## The starting design

The target is a YCII-related domain-containing protein from an Actinomycetes bacterium, and the binder is a 69-residue minibinder with three helices. All structures and binding outcomes here are computed, with no measured affinities behind them.

Target sequence: MNRTLDEGEAAATMPRFACFLRPPTSDPRPVSAEVLAAHTAYLHQLLADGRLVAAGLLDDPREGLMVFDAVDLEHARAIAAADPAVADGGRQAIVRQWNVEIERSRETTSPT

Starting binder: DDDEYKLYLKKFIEFLEKVLEKMDPNSPSYKIINNFLEYLKKQEEKGGNDPEGEKAFKFFLRQINFFTQ

Predicted structure:
Amino acid sequence: MNRTLDEGEAAATMPRFACFLRPPTSDPRPVSAEVLAAHTAYLHQLLADGRLVAAGLLDDPREGLMVFDAVDLEHARAIAAADPAVADGGRQAIVRQWNVEIERSRETTSPT
Amino acid sequence: DDDEYKLYLKKFIEFLEKVLEKMDPNSPSYKIINNFLEYLKKQEEKGGNDPEGEKAFKFFLRQINFFTQ
């Protein structure tokens, strides 16, 4: 089946990535309030830059998840590595491309 | 609630300033926090609502609670 995505019919979208922020398996240290503040500020930066799709917390097990757009996996890994939770907080970033096929239509929030 | 938001914003700014006092000014995390702090101070000067700043503060508090249990 030939499926063609014209630039005018479907908005060209950057690849999307899910990044799970997990404690290291062998040494789960508590994350400091300072690192959490830096991480929160980083998420705001990604949101303001138009890269961040969503971020939040997962239960059972407890971990962070951020979903963002990047040009490729190498770029996505660089974005994840720059997160203070990873760089300073001892979190392990697990970055996977998320090929979104089905999603609910939502109002677009204009970046400002 | 505008008054409640303004109180949260003021408290968040004060907290971030204390964090920066203890950080190496050359660290990447310093720059990230400082840029966000400047953003928040501009919102405070304008006196309007900043839903994104409020979400960031509430998310920060949730993370503290979530990861200290």

The binder sits mainly along the target helix running from Ala33 to Leu47. From the binder's second helix, Ile32, Ile33, Phe36 and Tyr39 cover target Ala37, Ala38, Ala41, Tyr42 and His44. From its third, Phe59 meets target Leu43, Gly56 and Leu57, Phe60 meets target Leu36, Ala37 and Thr40, and Phe66 and Phe67 also reach target Leu57.

This design is the first reference. Each trial makes its substitutions in the current reference and is compared with it.

## Trial 1

Against the target, the A56Q/F59W/F60L variant is predicted to perform far worse than the reference. The bulkier Trp59 keeps target Leu43 and hydrogen-bonds to the Ala55 backbone, but leaves Gly56 and Leu57. Leu60 retains only target Thr40, while Gln56 reaches target Leu47. The new contacts apparently cannot replace the fit of the two phenylalanines.

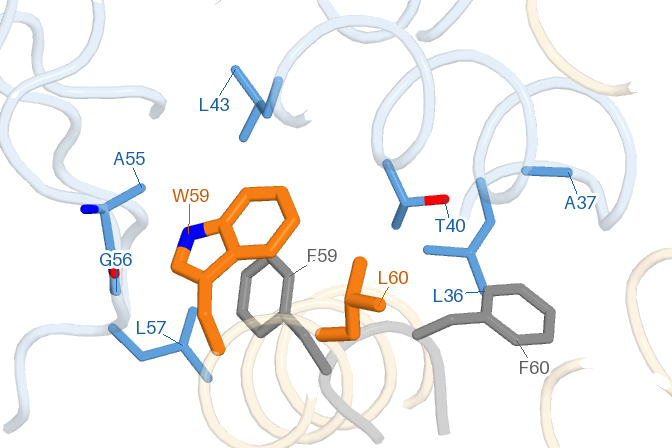
F59W and F60L near target Leu36, Thr40, Leu43 and Leu57, with old side chains gray, new ones orange and target residues blue. Dashes in these pictures mark polar contacts in a single prediction; the text counts only contacts that most of the models share.

## Trial 2

According to the prediction, F15L/I32T/F60H/F67L makes the binder much worse at holding the target. No reliable pose emerges, so the new contacts are unknown. Ile32 had covered target Ala41, Tyr42 and Pro84, and making both it and Phe60 more polar plausibly weakens the hydrophobic interface.

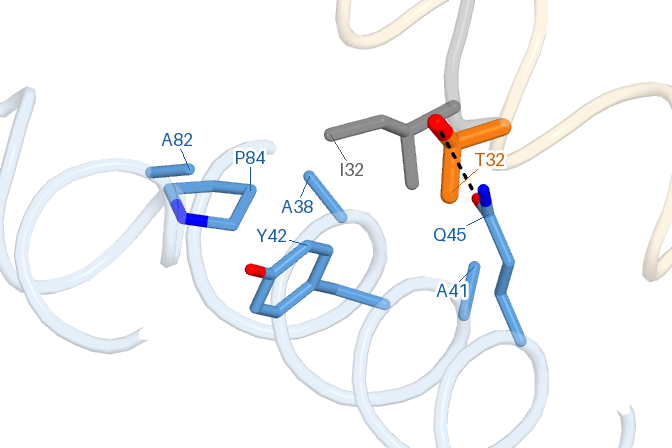
I32T near target Ala41, Tyr42 and Pro84.

## Trial 3

Adding F60Y/I64Y/F67I should make binding weaker. Tyr60 loses target Thr40, Tyr64 only grazes target Ala33 and Leu36, and Ile67 moves from target Leu57 to Val31 and Leu36. Binder Gln63 also loses its hydrogen bond to target Thr40. The larger tyrosines may fit poorly against this helix.

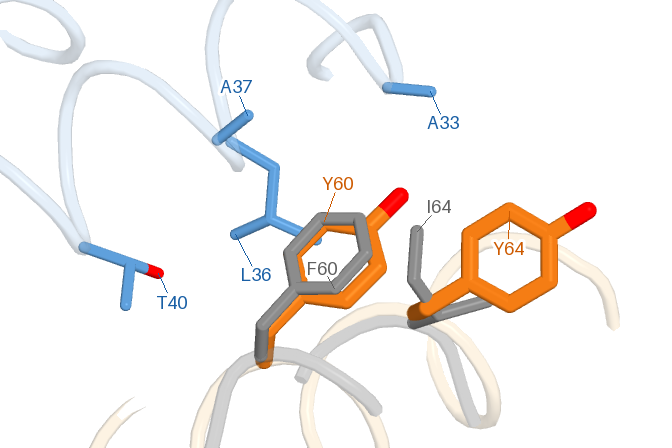
F60Y and I64Y near target Ala33, Leu36, Ala37 and Thr40.

## Trial 4

Introducing F66Y/F67Q/T68G increases the predicted affinity. Gln67 exchanges the old ring's contact with target Leu57 for a hydrogen bond to the target's Val31 backbone. Tyr66 keeps target Leu57 and gains Pro61, giving up Leu58, Asp59 and Arg62. Position 68 has no lasting contact before or after. A polar amide may suit the loops at this edge, though no substitution is tested alone. This variant becomes the reference.

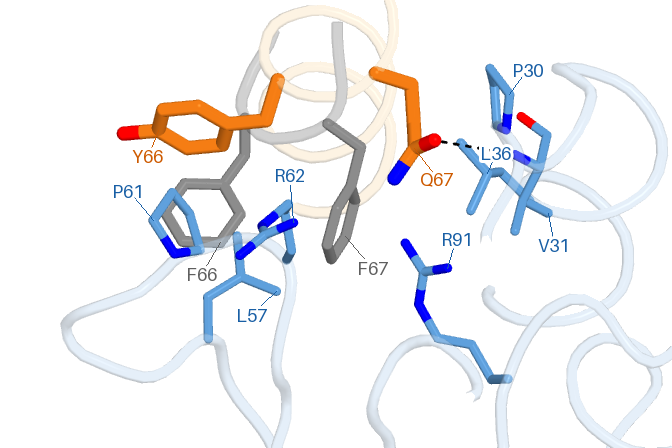
F67Q and F66Y near target Val31, Leu57, Pro61 and Arg62.

## Trial 5

For V19N/I32S/E52L, the predicted effect on binding is strongly unfavorable. Ser32 keeps target Ala41 but loses Tyr42. Asn19 adds a hydrogen bond to the target's Glu34 backbone, and Leu52 adds contact with target His44. Neither gain rescues the design, which suggests that nonpolar bulk at position 32 matters more.

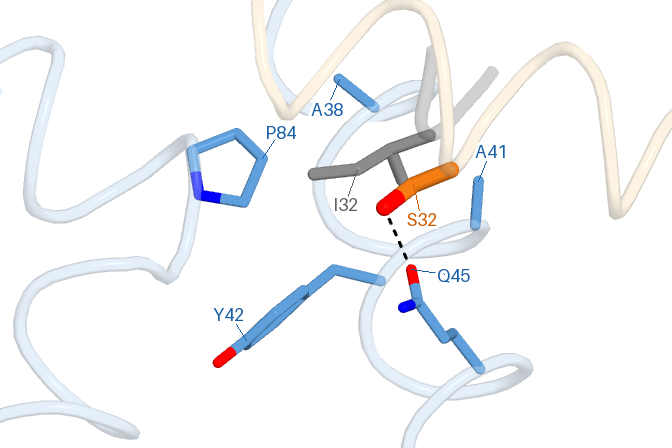
I32S near target Ala38, Ala41 and Tyr42.

## Trial 6

The V19I/S29N/E45A variant is expected to perform on par with the reference. Ile19 rests on target Glu34 as valine did, Asn29 settles against target Ala38, and position 45 stays off the interface. Binder Phe60 and Gln63 lose their contacts with target Thr40, so gains and losses may cancel. The reference stays.

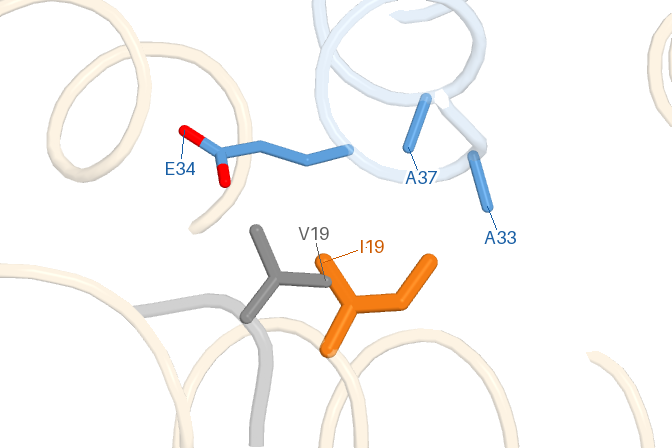
V19I near target Ala33, Glu34 and Ala37.

## Trial 7

In the prediction, F15Y/F59T/F60I leaves the binder much worse at holding the target. The complex cannot be placed with confidence. Phe59 had spanned target His39, Leu43, Gly56 and Leu57, and short, branched side chains at 59 and 60 probably cannot cover what the two rings did.

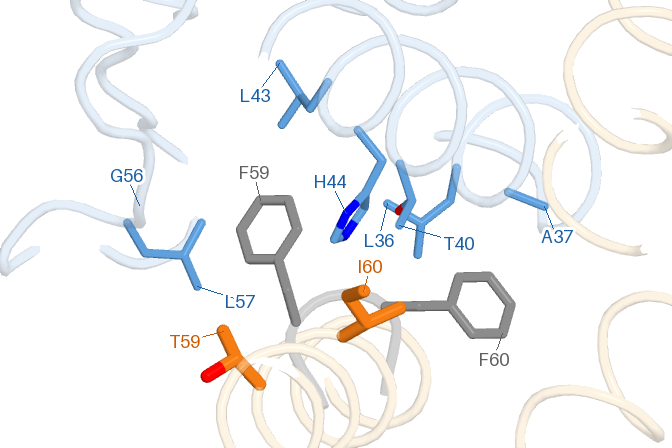
F59T and F60I near target Leu36, Thr40, Leu43 and Leu57.

## Trial 8

With S29M/F60W/Q67L added, binding should be weaker. Met29 lies against target Ala38 and Pro84. Trp60 hydrogen-bonds to the target's Ala33 backbone but loses Thr40. Leu67 touches target Leu36 and Arg62 and bonds to Val31 through its own backbone, having no side-chain amide. Extra hydrophobic bulk alone does not appear to help.

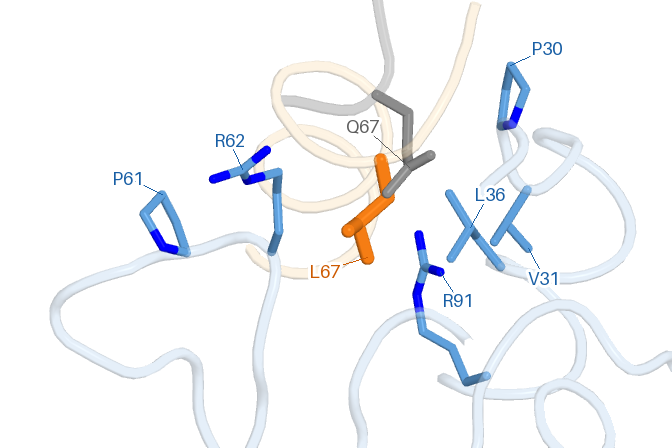
Q67L near target Val31, Leu36 and Arg62.

## Trial 9

Introducing V19I/Y39W/Y66H sharply lowers the computed affinity. Ile19 and Trp39 keep their predecessors' partners, target Glu34 and His44. The smaller, more polar His66 retains target Pro61 but loses Leu57, and binder Phe60 loses target Thr40. These modest changes do not fully explain the drop.

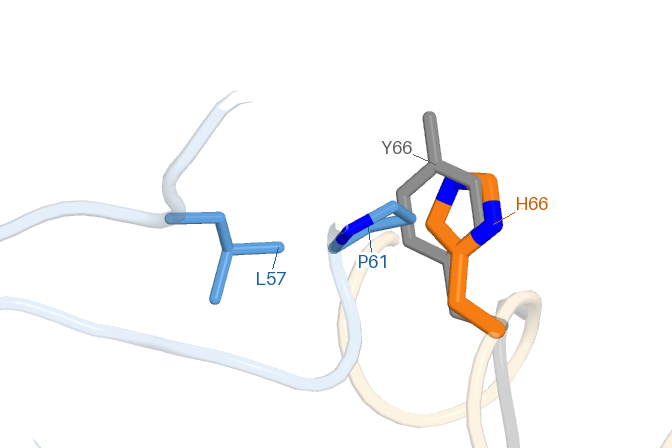
Y66H near target Leu57 and Pro61.

## Trial 10

V19I/S29N/Q63S/I64L is predicted to be favorable for binding. Ser63 keeps target Leu36 but gives up Leu57 and the Thr40 hydrogen bond, while Leu64 covers target Ala33 and Leu36 as isoleucine did. Ile19 adds target Ala33, and Asn29 meets target Ala38. Binder Phe59 now reaches target Thr40, and Gln67 hydrogen-bonds to target Arg91 and the Pro61 backbone.

Since V19I and S29N brought no gain alongside E45A in trial 6, the changes at 63 and 64 are the likelier cause, perhaps by letting the third helix sit closer. This variant becomes the reference.

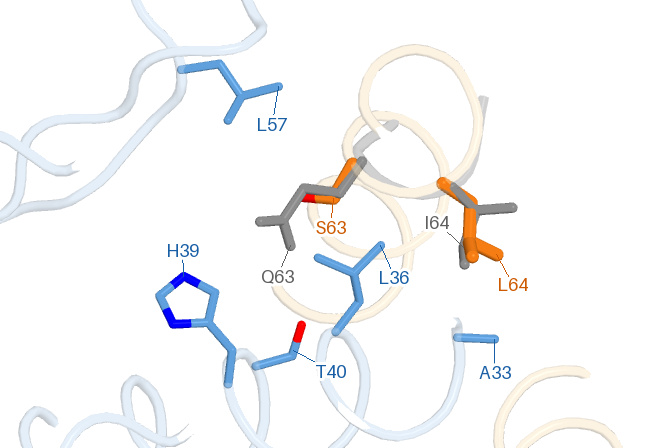
Q63S and I64L near target Ala33, Leu36, Thr40 and Leu57.

## Trial 11

Against the target, the F36Y/L64N/Y66F/Q67E variant is modelled as performing worse than the reference. Tyr36 and Phe66 keep the same partners, but polar Asn64 loses target Ala33. Glu67 forms a salt bridge with target Arg91 and shifts its backbone partner from Pro61 to Val31. Binder Phe59 and Phe60 both lose target Thr40, and that looser packing may outweigh the charge pair.

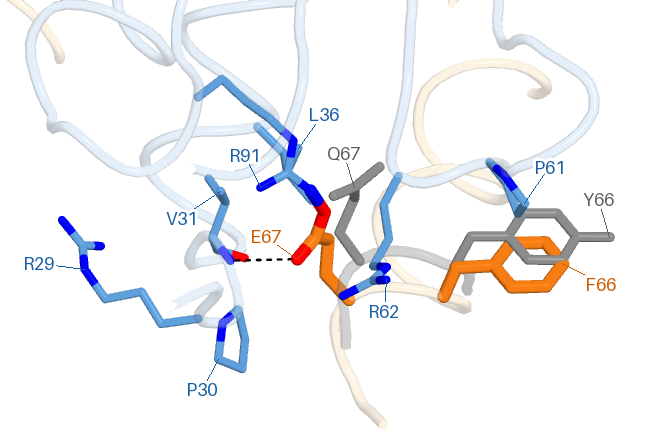
Q67E and Y66F near target Val31, Pro61 and Arg91.

## Trial 12

By the prediction, E52K/L61K/Q69N makes the binder worse at holding the target. Lys52 still touches target Leu47, position 61 stays off the interface, and the shorter Asn69 loses target Pro30. Binder Gln67 switches from the target's Pro61 backbone to Val31. The contacts offer little explanation, and the added positive charge is only a possibility.

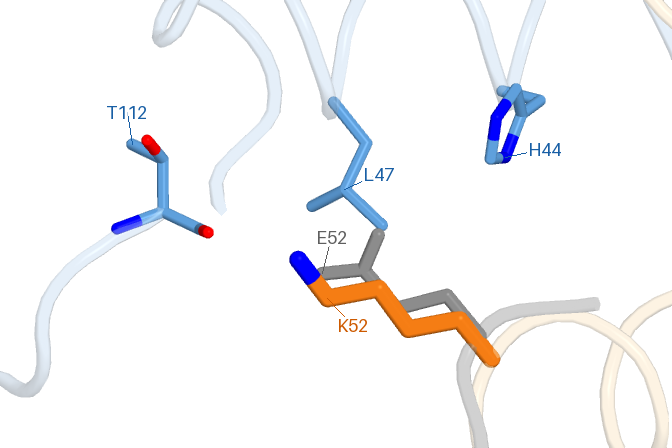
E52K near target His44 and Leu47.

## Trial 13

Adding F36M/F59Q/L64I should make binding much weaker. Met36 keeps target Ala41 and His44 and adds Thr40, but Ile64 only brushes the target. Gln59 has no lasting contact where phenylalanine bridged the target's helix and strand. Vacating that largely nonpolar site is probably the main cost.

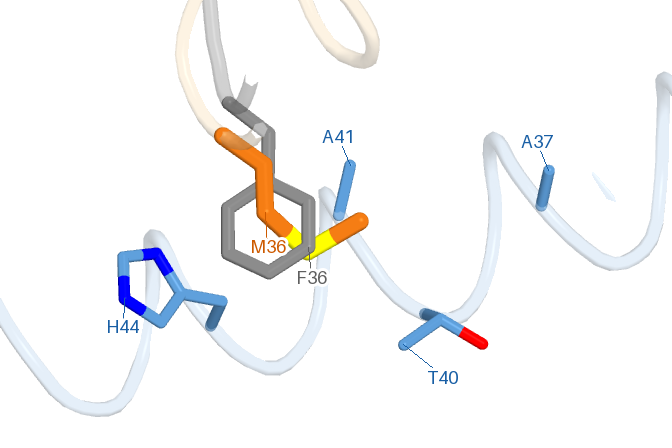
F36M near target Thr40, Ala41 and His44.

## Trial 14

Introducing Y39A/F60W/L64G/Q67Y greatly decreases the predicted affinity. Ala39 and Gly64 hardly reach target His44 and Leu36, respectively, and Trp60 loses target Ala37. Tyr67 lies against target Val31, Leu36 and Arg91, with a backbone bond to Val31, but lacks glutamine's bonds to Pro61 and Arg91. Glycine may also destabilize the binder's helix.

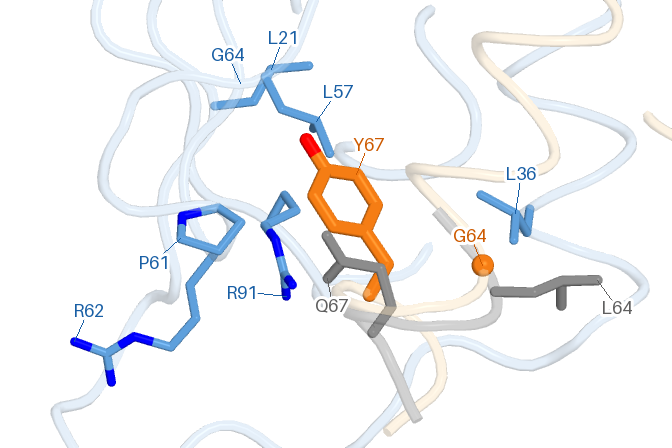
Q67Y and L64G near target Leu36, Pro61 and Arg91.

## Trial 15

For N29V/F59L/Y66F, the computed effect is strongly unfavorable. Val29 only skims target Ala38 and Pro84, and Phe66 adds target Arg62. Leu59 keeps target Leu57 but loses His39, Thr40, Leu43 and Gly56. Leucine is hydrophobic too, so the site seems to need the shape and reach of a phenyl ring.

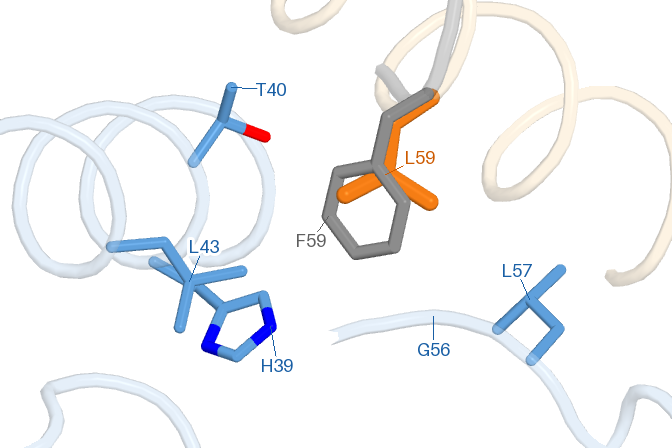
F59L near target His39, Thr40, Leu43, Gly56 and Leu57.

## Trial 16

The E52Y/F60M/R62M/Q67L variant is expected to perform far worse than the reference. Tyr52 gains hydrogen bonds to target His44, but Met60 holds only target Thr40, and Met62 and Leu67 lose steady contact altogether. Binder Phe59 and Leu64 also shed partners, suggesting that the third helix loosens along much of its length.

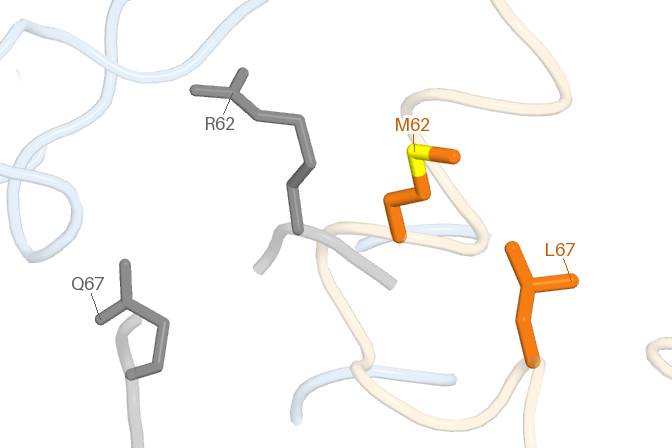
Q67L and R62M, with the old binder laid onto the new pose and no target residue close enough to draw.

## Trial 17

According to the prediction, I33F/F36P/Q69A makes the binder much worse at holding the target. The pose shifts: Phe33 trades target Ala37 for Pro84, Pro36 loses target His44, and Ala69 leaves target Pro30. Proline lacks the backbone NH that a helix needs, so it probably distorts the second helix as well as removing a ring.

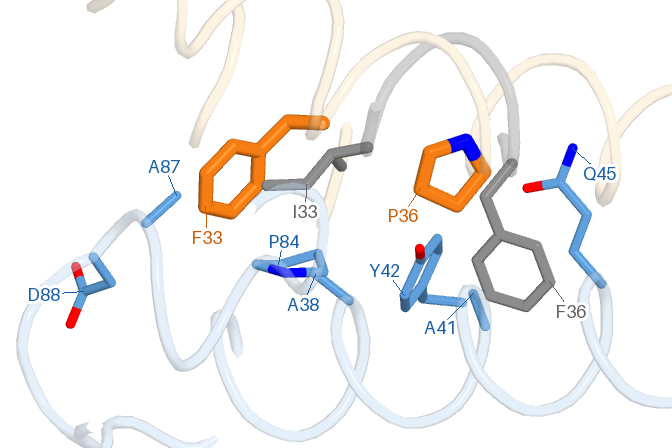
I33F and F36P near target Ala38, Ala41 and Pro84, with the old binder laid onto the new pose.

## Trial 18

With L16I/S63Y/Y66L/Q69Y added, binding should be much weaker. Ile16 remains marginal, Leu66 keeps target Pro61, and Tyr69 loses target Pro30. Tyr63 gains target Leu57, yet binder Phe59 loses target Thr40 and Gln67 loses both its hydrogen bonds. A large residue at 63 may prop the helix away from the target.

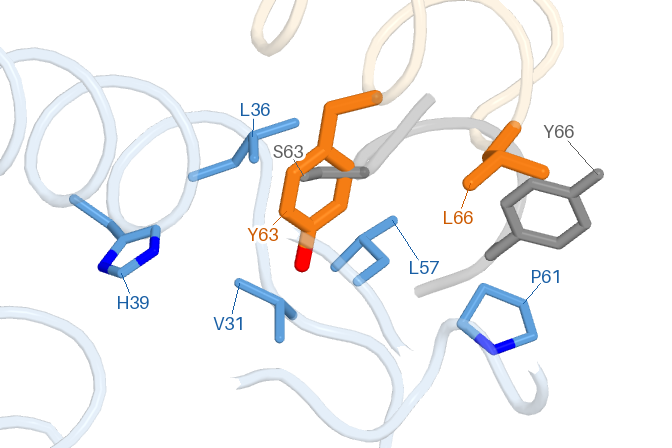
S63Y and Y66L near target Leu36, Leu57 and Pro61.

## What the target favors

The best design is the trial 10 variant, which carries V19I/S29N/Q63S/I64L/F66Y/F67Q/T68G. It is predicted to bind better than the start, with a confidently modelled interface.

Final binder: DDDEYKLYLKKFIEFLEKILEKMDPNSPNYKIINNFLEYLKKQEEKGGNDPEGEKAFKFFLRSLNYQGQ

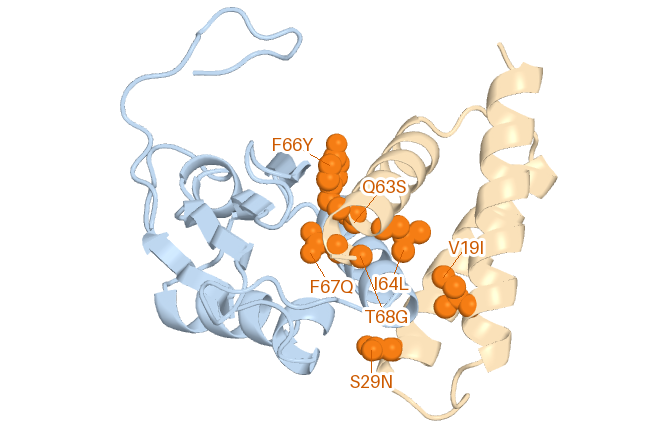
The final complex, with the target pale blue, the binder pale orange and side chains that differ from the start as orange spheres.

The predictions favor a closely fitted hydrophobic center, although substitutions were always made in groups and each preference is an inference. Binder Phe59 bridges the target's helix and its Gly56–Leu57 strand, while Phe60 covers target Leu36, Ala37 and Thr40. Every variant replacing either ring fares worse, whether the replacement is larger, smaller or more polar. On the second helix, the predictions favor nonpolar Ile32 and Ile33 over the target's alanines, and aromatic Phe36 and Tyr39 beside target His44.

Toward the binder's C-terminus, they favor a small Ser63 and a nonpolar Leu64 against target Leu36, Tyr66 on target Pro61, and a neutral, polar Gln67 that can hydrogen-bond to the target's loops. They weigh against polar residues at 32, bulk at 63, and proline or glycine at contact positions within the helices. They also weigh against gaining a peripheral hydrogen bond or salt bridge at the expense of the central packing.